# Editing a helical minibinder against a Bacillota protein

## The starting design

The starting design is a 75-residue minibinder that lays two helices across its target, a large polyvalent protein associated domain-containing protein from Bacillota.

Target sequence: MLKMLIRMDEKKITEEKTYKLESVYRTLDNLFAKYGLVRMEDASGARVYRDSGNENDFAYFGIITNGLKRQTWFMDNALEWVFYESDDFLDDPNDFDEEDFLKHYREKMAMRA

Starting binder sequence: SEEDLLEEDELSKEDQESLYETLMETEKAFELFMKKQAEKTGDDSKEARREYSRELFRFFRNNDAEELIEALKKQ

The predicted pose of the binder on its target:
């Protein structure tokens, strides 16, 4: 199973008023839906998108990642961005490999400065 | 309602255009990569495409679509 978790910094977005929070999340929902990835309800309230069982779903997450990592509206306002990979068809926290994409791409941006 | 009319984007027009331009560029790189991999291996099965997709995901973790296109030209 593949999952991507995103949480935007809702307080920052609401206070700065550069963007409407619902528009930010609608853009994300539409993006993942474009590639057939399934939005899940998560107990934490974060946006979670999982694979649909398509042979291309790894690549679709890759395309989305390449798109989002370049977007200032996303990178400056994200609070969490995590990718989970499991060989198990069940959502088992002990069987997931996880990677903090937000930390990774922020470190890459800092190296370029 | 069953269908929302297309309206101007509530993110800036520039931000939406930048996102979808990057997506289109990356999709072109994906199409080329999948074609090249199938040609290289002689295998275009679903199982093979899953593996190619995983390779592509790993590549975009650290690289961009332009870098992929350049790498594919050298093959």
């Amino acid at each position: 199973m593949l999952k991507m978790l995103i949480r935007m910094d809702e307080k920052k977005i609401t206070e700065e008023k550069t963007y409407k929070l619902e528009s930010v999340y609608r853009t994300l929902d539409n993006l993942f839906a474009k590639y057939g990835l399934v939005r899940m309800e998560d107990a934490s309230g974060a946006r979670v998108y999982r694979d649909s069982g398509n042979e291309n779903d790894f690549a679709y997450f890759g395309i989305i990642t390449n798109g989002l990592k370049r977007q200032t509206w996303f990178m400056d306002n994200a609070l969490e961005w995590v990718f989970y990979e499991s060989d198990d068809f069940l959502d088992d926290p002990n069987d997931f490999d996880e990677e903090d994409f937000l930390k990774h791409y922020r470190e890459k941006m800092a190296m370029r400065a | 309602s069953e269908e929302d009319l297309l309206e101007e984007d509530e993110l800036s027009k520039e931000d939406q255009e930048s996102l979808y331009e990057t997506l289109m560029e990356t999709e072109k790189a994906f199409e080329l990569f999948m074609k090249k991999q199938a040609e290289k291996t002689g295998d275009d099965s679903k199982e093979a495409r899953r593996e190619y997709s995983r390779e592509l995901f790993r590549f975009f973790r650290n690289n961009d679509a332009e870098e992929l296109i350049e790498a594919l030209k050298k093959q």

All structures here are computer models, and the effects on binding are predicted from them rather than measured.

The binder's first helix sets Leu19, Leu23, Glu27 and Phe30 against a target surface that includes Leu31, Tyr35, Ile63 and Gly67. Its second helix runs from target Glu55 past Phe58 to Tyr105, pairing arginines with acidic side chains. In the loop before helix 1, binder Leu11 rests against target Tyr19, Thr27 and Trp73.

Each round edits the working design, meaning the best so far.

## Round 1: L19Q and L23M

L19Q and L23M, applied to this binder, yield a looser predicted binder. Both helix 1 positions keep their neighbors, while Gln19 also reaches target Leu31 and Met23 reaches target Tyr35. A polar amide may suit this largely nonpolar patch less well than leucine. Neither edit is kept.

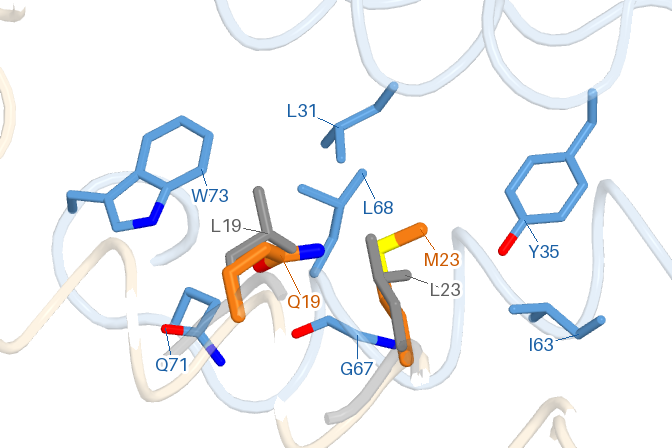
L19Q and L23M near target Leu31, Tyr35, Ile63 and Gln71, with old side chains gray, new ones orange and target residues blue. These views use one predicted model apiece and draw its polar contacts as dashes; the text counts only contacts that most of the models share.

## Round 2: E10K, D15I, F60H and D64F

When E10K, D15I, F60H and D64F are introduced, the modelled complex is weaker. Binder His60 loses the phenylalanine's contact with target Gly62 and Asn66, and Phe64 gives up salt bridges to target Lys69 and Arg70. Binder Ile15 forfeits a hydrogen bond to target Tyr19, while Lys10 finds no lasting partner. Any of these could matter, and the set is dropped.

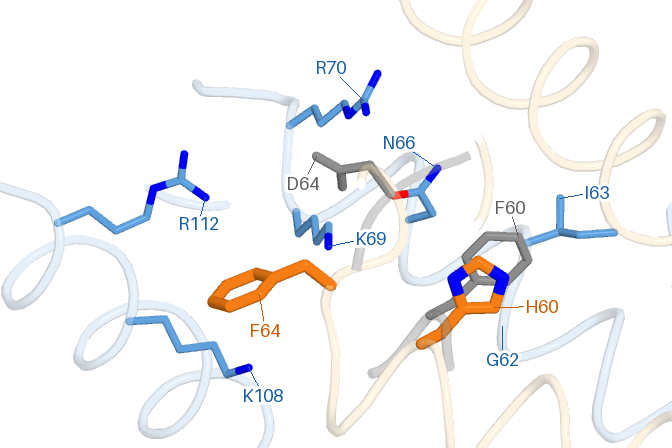
F60H and D64F with target Gly62, Asn66, Lys69 and Arg70.

## Round 3: K46D and S53G

The K46D/S53G variant's affinity is estimated to be close to that of the working design, which stays. In helix 2, Asp46 brings a like charge beside target Glu55, and Gly53 loses the serine's hydrogen bond to that residue's backbone. Both look unfavorable, so this end of the helix appears forgiving.

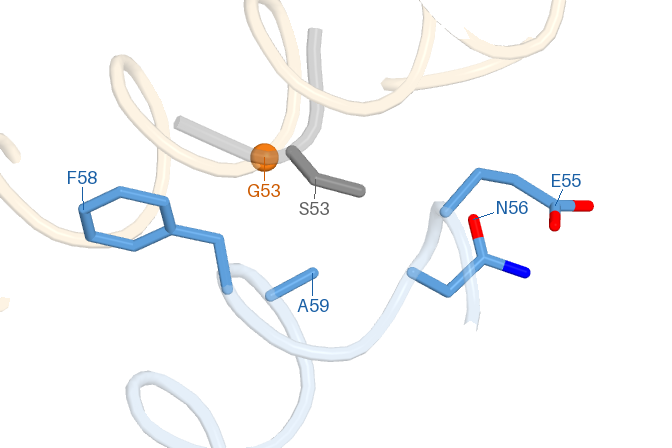
S53G beside target Glu55, Asn56, Phe58 and Ala59.

## Round 4: T22V and L23Y

T22V and L23Y likely make a poorer binder than the working design. Binder Val22 touches target Arg70 instead of Gly67, and Tyr23 keeps target Leu31 but loses Ile63. Binder Leu19 also leaves target Gly67, suggesting that the bulky ring disturbs the seating of helix 1. Both edits are discarded.

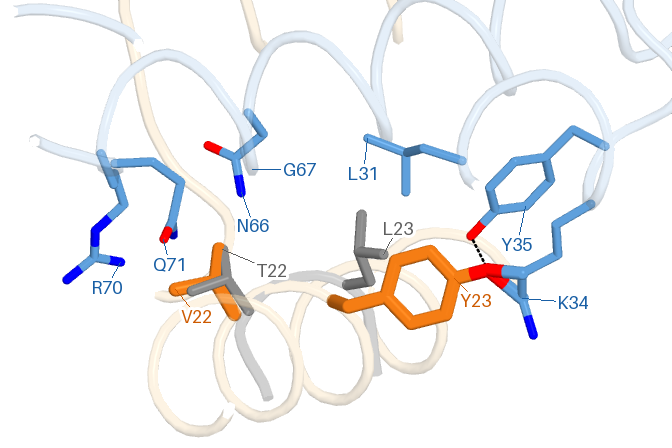
L23Y and T22V with target Leu31, Tyr35, Gly67 and Arg70.

## Round 5: T22I and R61L

T22I and R61L yield a binder predicted to be equivalent to the working design. Binder Ile22 adds contact with target Arg70. Binder Leu61 loses the salt bridge to target Glu99 but retains hydrogen bonds to His104 and Tyr105, which it makes through its backbone. Gains and losses may be small or may cancel, and neither edit is adopted.

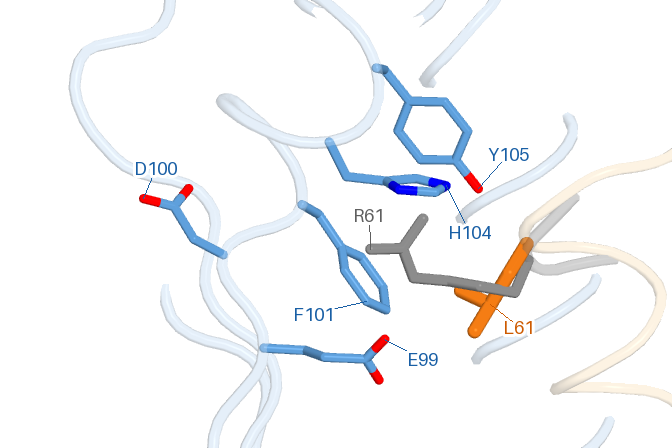
R61L near target Glu99, Phe101, His104 and Tyr105.

## Round 6: S18Y and S53G

When S18Y and S53G are introduced, the computed complex is about as tight as before. Binder Tyr18 lies against target Arg70 and Gln71, where serine only grazed the latter. Binder Gly53 again gives up its hydrogen bond without evident cost. The working design is unchanged.

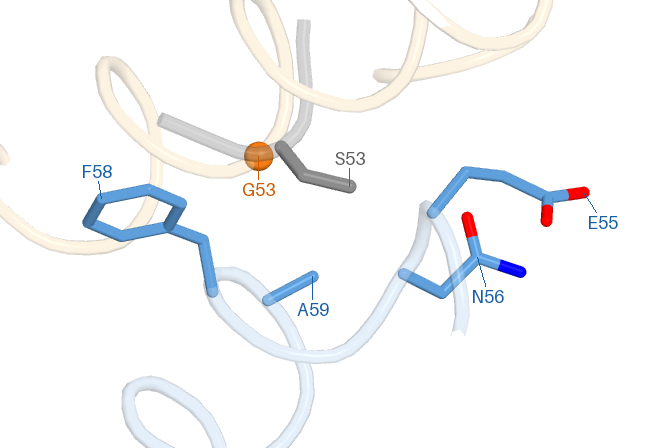
S53G with target Glu55, Asn56, Phe58 and Ala59.

## Round 7: T26S and F57L

The T26S/F57L variant's affinity is estimated to be higher than that of the working design. Binder Ser26 sheds a methyl group yet still touches target Ile63 and hydrogen-bonds to Asn66. Binder Leu57 keeps target Phe58 and Phe83 while releasing Phe61, Gly62 and Phe101.

Elsewhere, binder Arg49 gains a hydrogen bond to target Asn56, and Arg50 meets target Phe58. Smaller side chains may let the helices settle more comfortably, though neither edit can be credited alone. Both are carried forward.

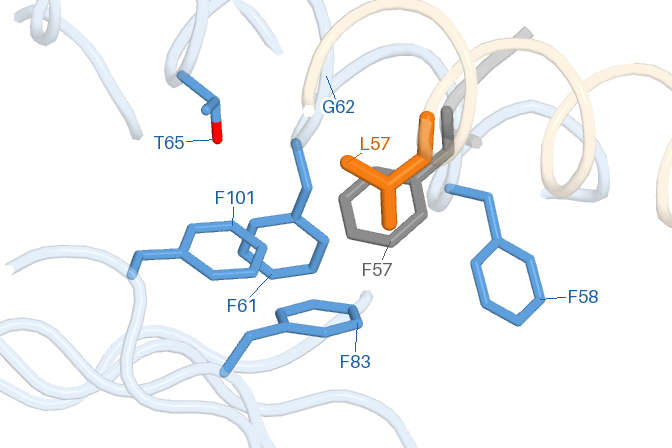
F57L among target Phe58, Phe61, Phe83 and Phe101.

## Round 8: E10Y, L19R, S53F and L57Y

E10Y, L19R, S53F and L57Y are expected to make a far poorer binder. Binder Tyr10, Phe53 and Tyr57 all gain neighbors, but Arg19 loses target Gly67, and the unedited Phe30 loses target Asn56 and Tyr60. The new rings on helix 2 may wedge the partners apart, and arginine may fit the leucine's site badly. None is kept.

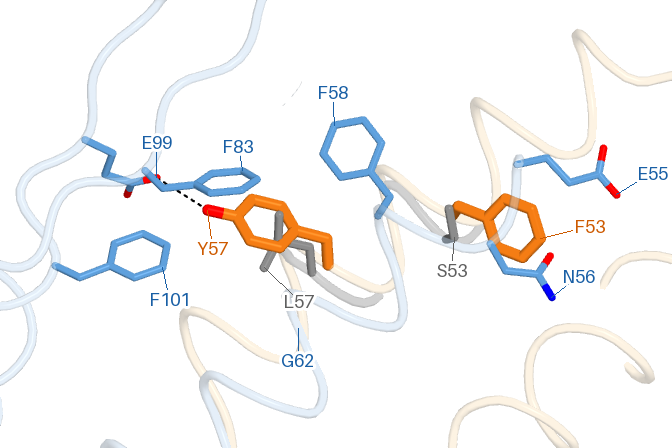
S53F and L57Y with target Glu55, Asn56, Phe58 and Phe101.

## Round 9: L19R, L23F, E27F and R54L

L19R, L23F, E27F and R54L yield a much looser predicted binder. Binder Phe27 cannot make the glutamate's hydrogen bond to target Tyr35, Leu54 loses the salt bridge to target Glu85, and Arg19 again leaves target Gly67. Binder Phe23 adds target Ile64 and Gly67, apparently without making up for these losses. The set is rejected.

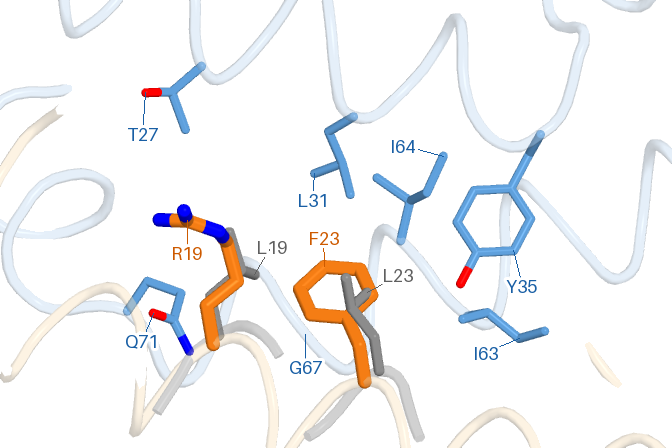
L23F and L19R near target Leu31, Ile63, Gly67 and Gln71.

## Round 10: L23Y and R61L

When L23Y and R61L are introduced, the modelled complex is weaker. This time binder Tyr23 keeps target Ile63 and loses Leu31, while Leu61 again lacks the bridge to target Glu99. Because R61L is tolerated in round 5, suspicion falls on the tyrosine, which in neither trial spans both of the leucine's partners. Both edits are dropped.

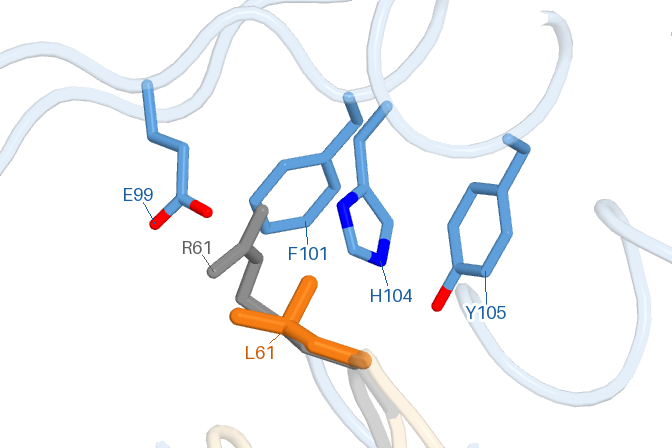
R61L with target Glu99, Phe101, His104 and Tyr105.

## Round 11: D9E and S18E

The D9E/S18E variant's estimated affinity is close to that of the working design. Binder Glu9 trades packing against target Lys20 for a hydrogen bond between their backbones, and Glu18 loses the serine's bond to target Gln71. These peripheral contacts seem to matter little, and neither edit is retained.

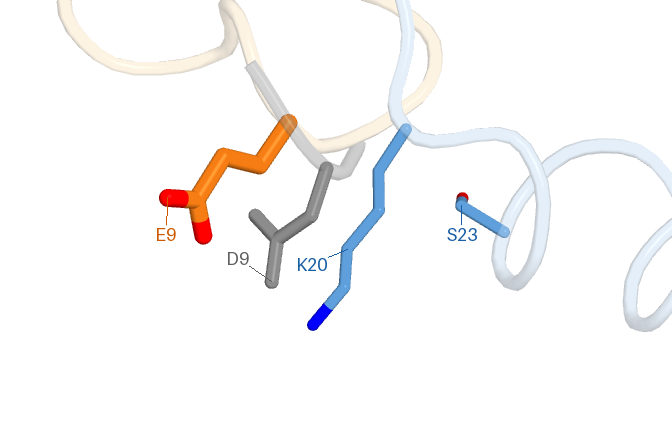
D9E beside target Lys20 and Ser23.

## Round 12: E10S, L11I, K46R and L57A

E10S, L11I, K46R and L57A are predicted to make a better binder. In the loop, Ser10 nestles against target Tyr19 and Lys20 and hydrogen-bonds to the latter's backbone, where glutamate hardly made contact. Binder Ile11 keeps target Thr27 and Trp73 but releases Tyr19.

In helix 2, Arg46 adds a salt bridge to target Glu55 and a hydrogen bond to the Gly53 backbone, a double role suited to its broad guanidinium group. Binder Ala57 retains only target Phe58. The new polar contacts plausibly contribute, though no edit is isolated. All four enter the working design.

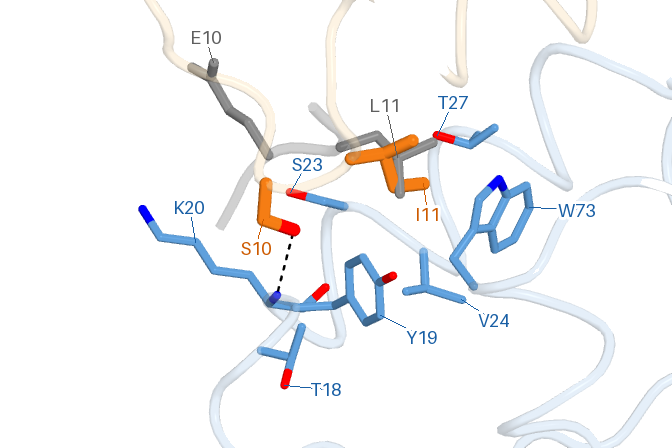
L11I and E10S with target Tyr19, Lys20, Thr27 and Trp73.

## Round 13: L23V and F30T

L23V and F30T yield a binder computed to be looser. Binder Val23 keeps target Ile63 and meets Tyr35, but no longer reaches Leu31 or Lys34. Binder Thr30 touches only target Ile63, whereas the phenyl ring also covered Asn56, Ala59 and Tyr60. The shorter side chains probably leave this surface underfilled, and both are discarded.

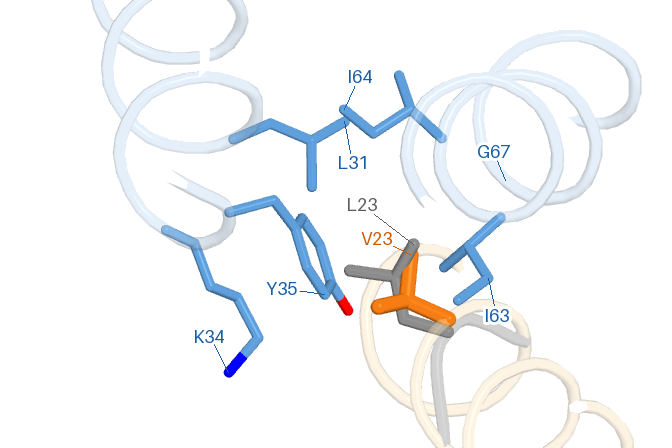
L23V near target Leu31, Lys34, Tyr35 and Ile63.

## Round 14: L19F, L23R, R61P and E66R

When L19F, L23R, R61P and E66R are introduced, the predicted complex is far weaker. Binder Phe19 gains nonpolar neighbors, but Arg23, despite bonding to target Tyr35, puts a charged side chain against Leu31 and Ile63. Binder Pro61 loses target Glu99 and His104 and may strain its helix, while Arg66 forfeits the salt bridge to target Arg70. None is adopted.

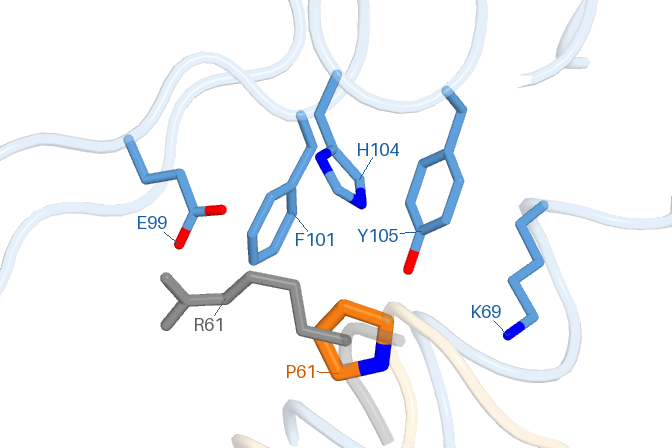
R61P with target Glu99, His104 and Tyr105.

## Round 15: D9E, I11E, M34T and S53A

The affinity of the variant with D9E, I11E, M34T and S53A is estimated to be lower. Binder Glu11 abandons target Thr27 and Trp73, Glu9 loses a salt bridge to target Arg26, and Ser10 lets go of target Lys20. Replacing a nonpolar anchor with a charge may unseat the loop. Binder Ala53 also loses hydrogen bonds, while position 34 had little contact to lose. The working design stays.

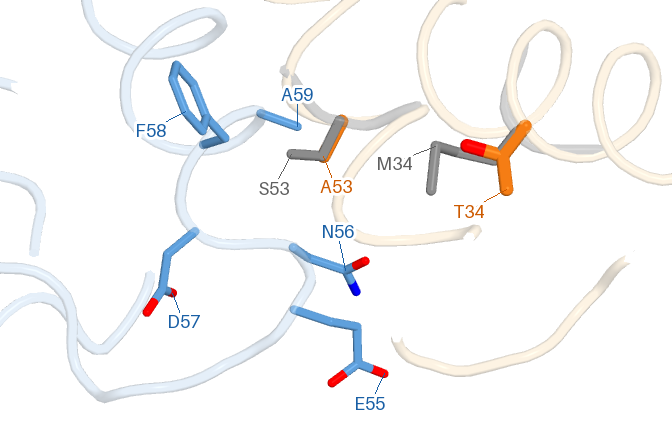
S53A and M34T near target Asn56, Phe58 and Ala59.

## Round 16: R46S and R50K

R46S and R50K give a binder expected to be on par with the working design. Binder Ser46 replaces the arginine's contacts with a hydrogen bond to target Glu55, and Lys50 adds a salt bridge to target Asp88. Either these compensate or binder Arg46 is dispensable. The pair is not carried forward.

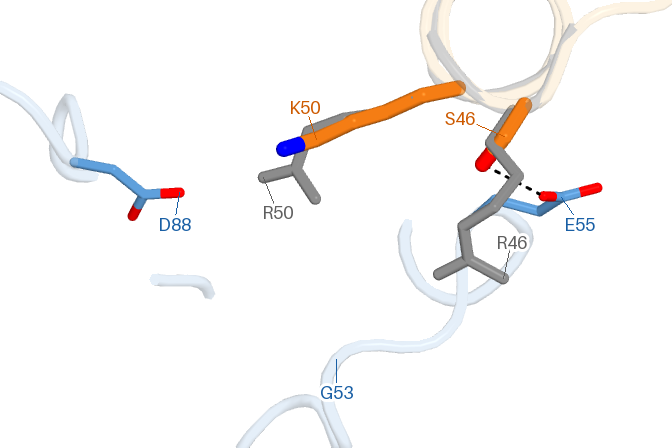
R46S and R50K with target Gly53, Glu55 and Asp88.

## Round 17: L19N, E27G, L56I and R61E

L19N, E27G, L56I and R61E yield a looser predicted binder. Binder Gly27 loses its hold on target Tyr35, and Glu61 faces target Glu99 with a like charge in place of a salt bridge. Binder Asn19 keeps the leucine's neighbors, and Ile56 meets target Ala59 more fully. The lost bond and the repulsion are plausible causes, and the set is dropped.

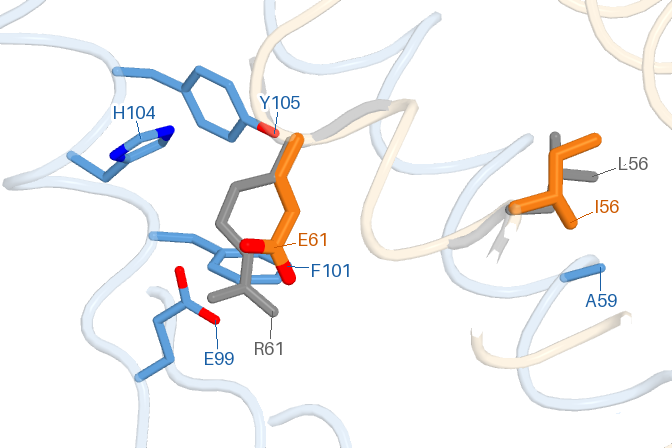
R61E and L56I near target Ala59, Glu99 and His104.

## Round 18: I11T and E27D

When I11T and E27D are introduced, the computed complex is weaker. Binder Thr11 keeps target Trp73 but loses Thr27. Binder Asp27 still hydrogen-bonds to target Tyr35 but, being a methylene shorter, no longer lies against Tyr35 and Ile63. Nonpolar contact seems to matter at one or both sites, and neither edit is kept.

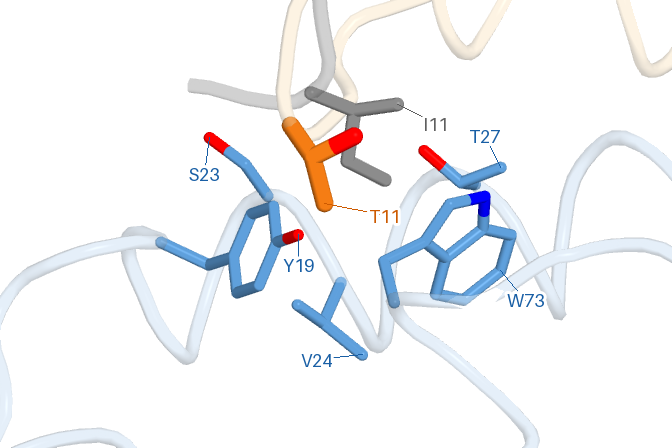
I11T beside target Tyr19, Thr27 and Trp73.

## Round 19: R49H, R50K, R54V and F60Q

The variant with R49H, R50K, R54V and F60Q has a lower estimated affinity than the working design. Binder His49 and Val54 lose salt bridges to target Glu55 and Glu85 respectively, although Lys50 gains one to target Asp88. Binder Gln60 merely skims target Gly62 and Asn66, where the ring sat. Lost charge pairing and lost packing may both contribute, and the edits are discarded.

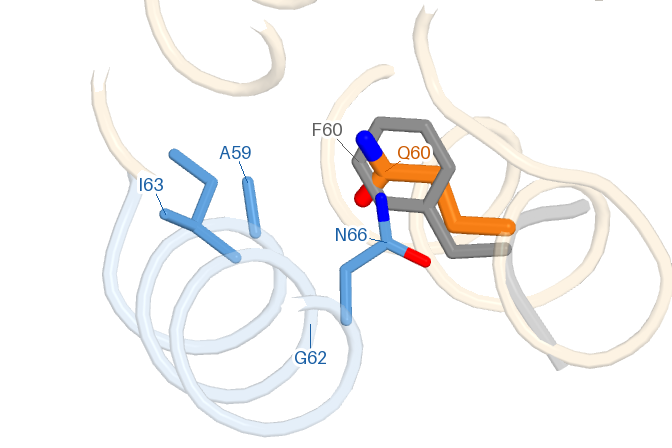
F60Q with target Gly62, Ile63 and Asn66.

## The final design: E10S, L11I, T26S, K46R and F57A

The best design overall combines the edits of rounds 7 and 12. It is predicted to bind better than the start, and its interface is modelled with confidence.

Final binder sequence: SEEDLLEEDSISKEDQESLYETLMESEKAFELFMKKQAEKTGDDSREARREYSRELARFFRNNDAEELIEALKKQ

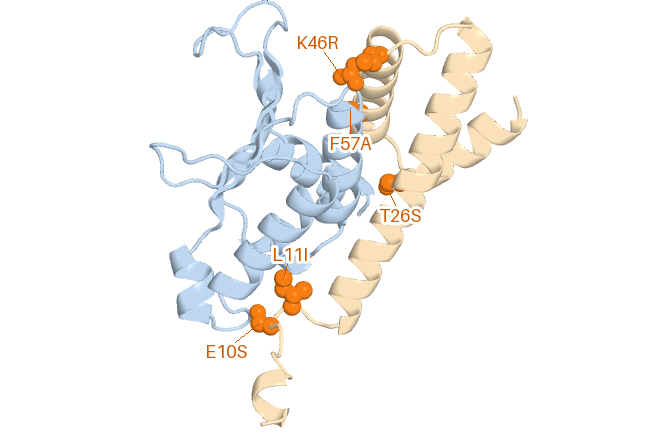
The whole final complex, with the target pale blue, the binder pale orange and side chains that differ from the start as orange spheres.

## What this target wants from a binder

Because the edits come in groups, preferences at single positions are inferences. On helix 1, the predictions favor Leu19 over target Gly67, Leu23 spanning target Leu31 and Ile63, and Phe30 covering target Ala59 and Tyr60. Binder Glu27 has the length both to lie against target Tyr35 and to bond with it. Every variant altering these positions fares worse, even when it adds contacts.

On helix 2, the predictions favor Phe60 against target Gly62 and Asn66, with basic side chains facing target Glu55 and Glu85. Binder Arg61 pairs with target Glu99, though leucine can be tolerated there, and position 46 is permissive. Beyond the helix, acidic Asp64 and Glu66 complement target Lys69 and Arg70.

Small side chains are favored at binder positions 10, 26, 53 and 57, and a nonpolar anchor at 11 beside target Trp73. The predictions argue against aromatic bulk at binder positions 53 and 57, polar or charged replacements at 11, 19, 23, 30 and 60, and proline or glutamate at 61.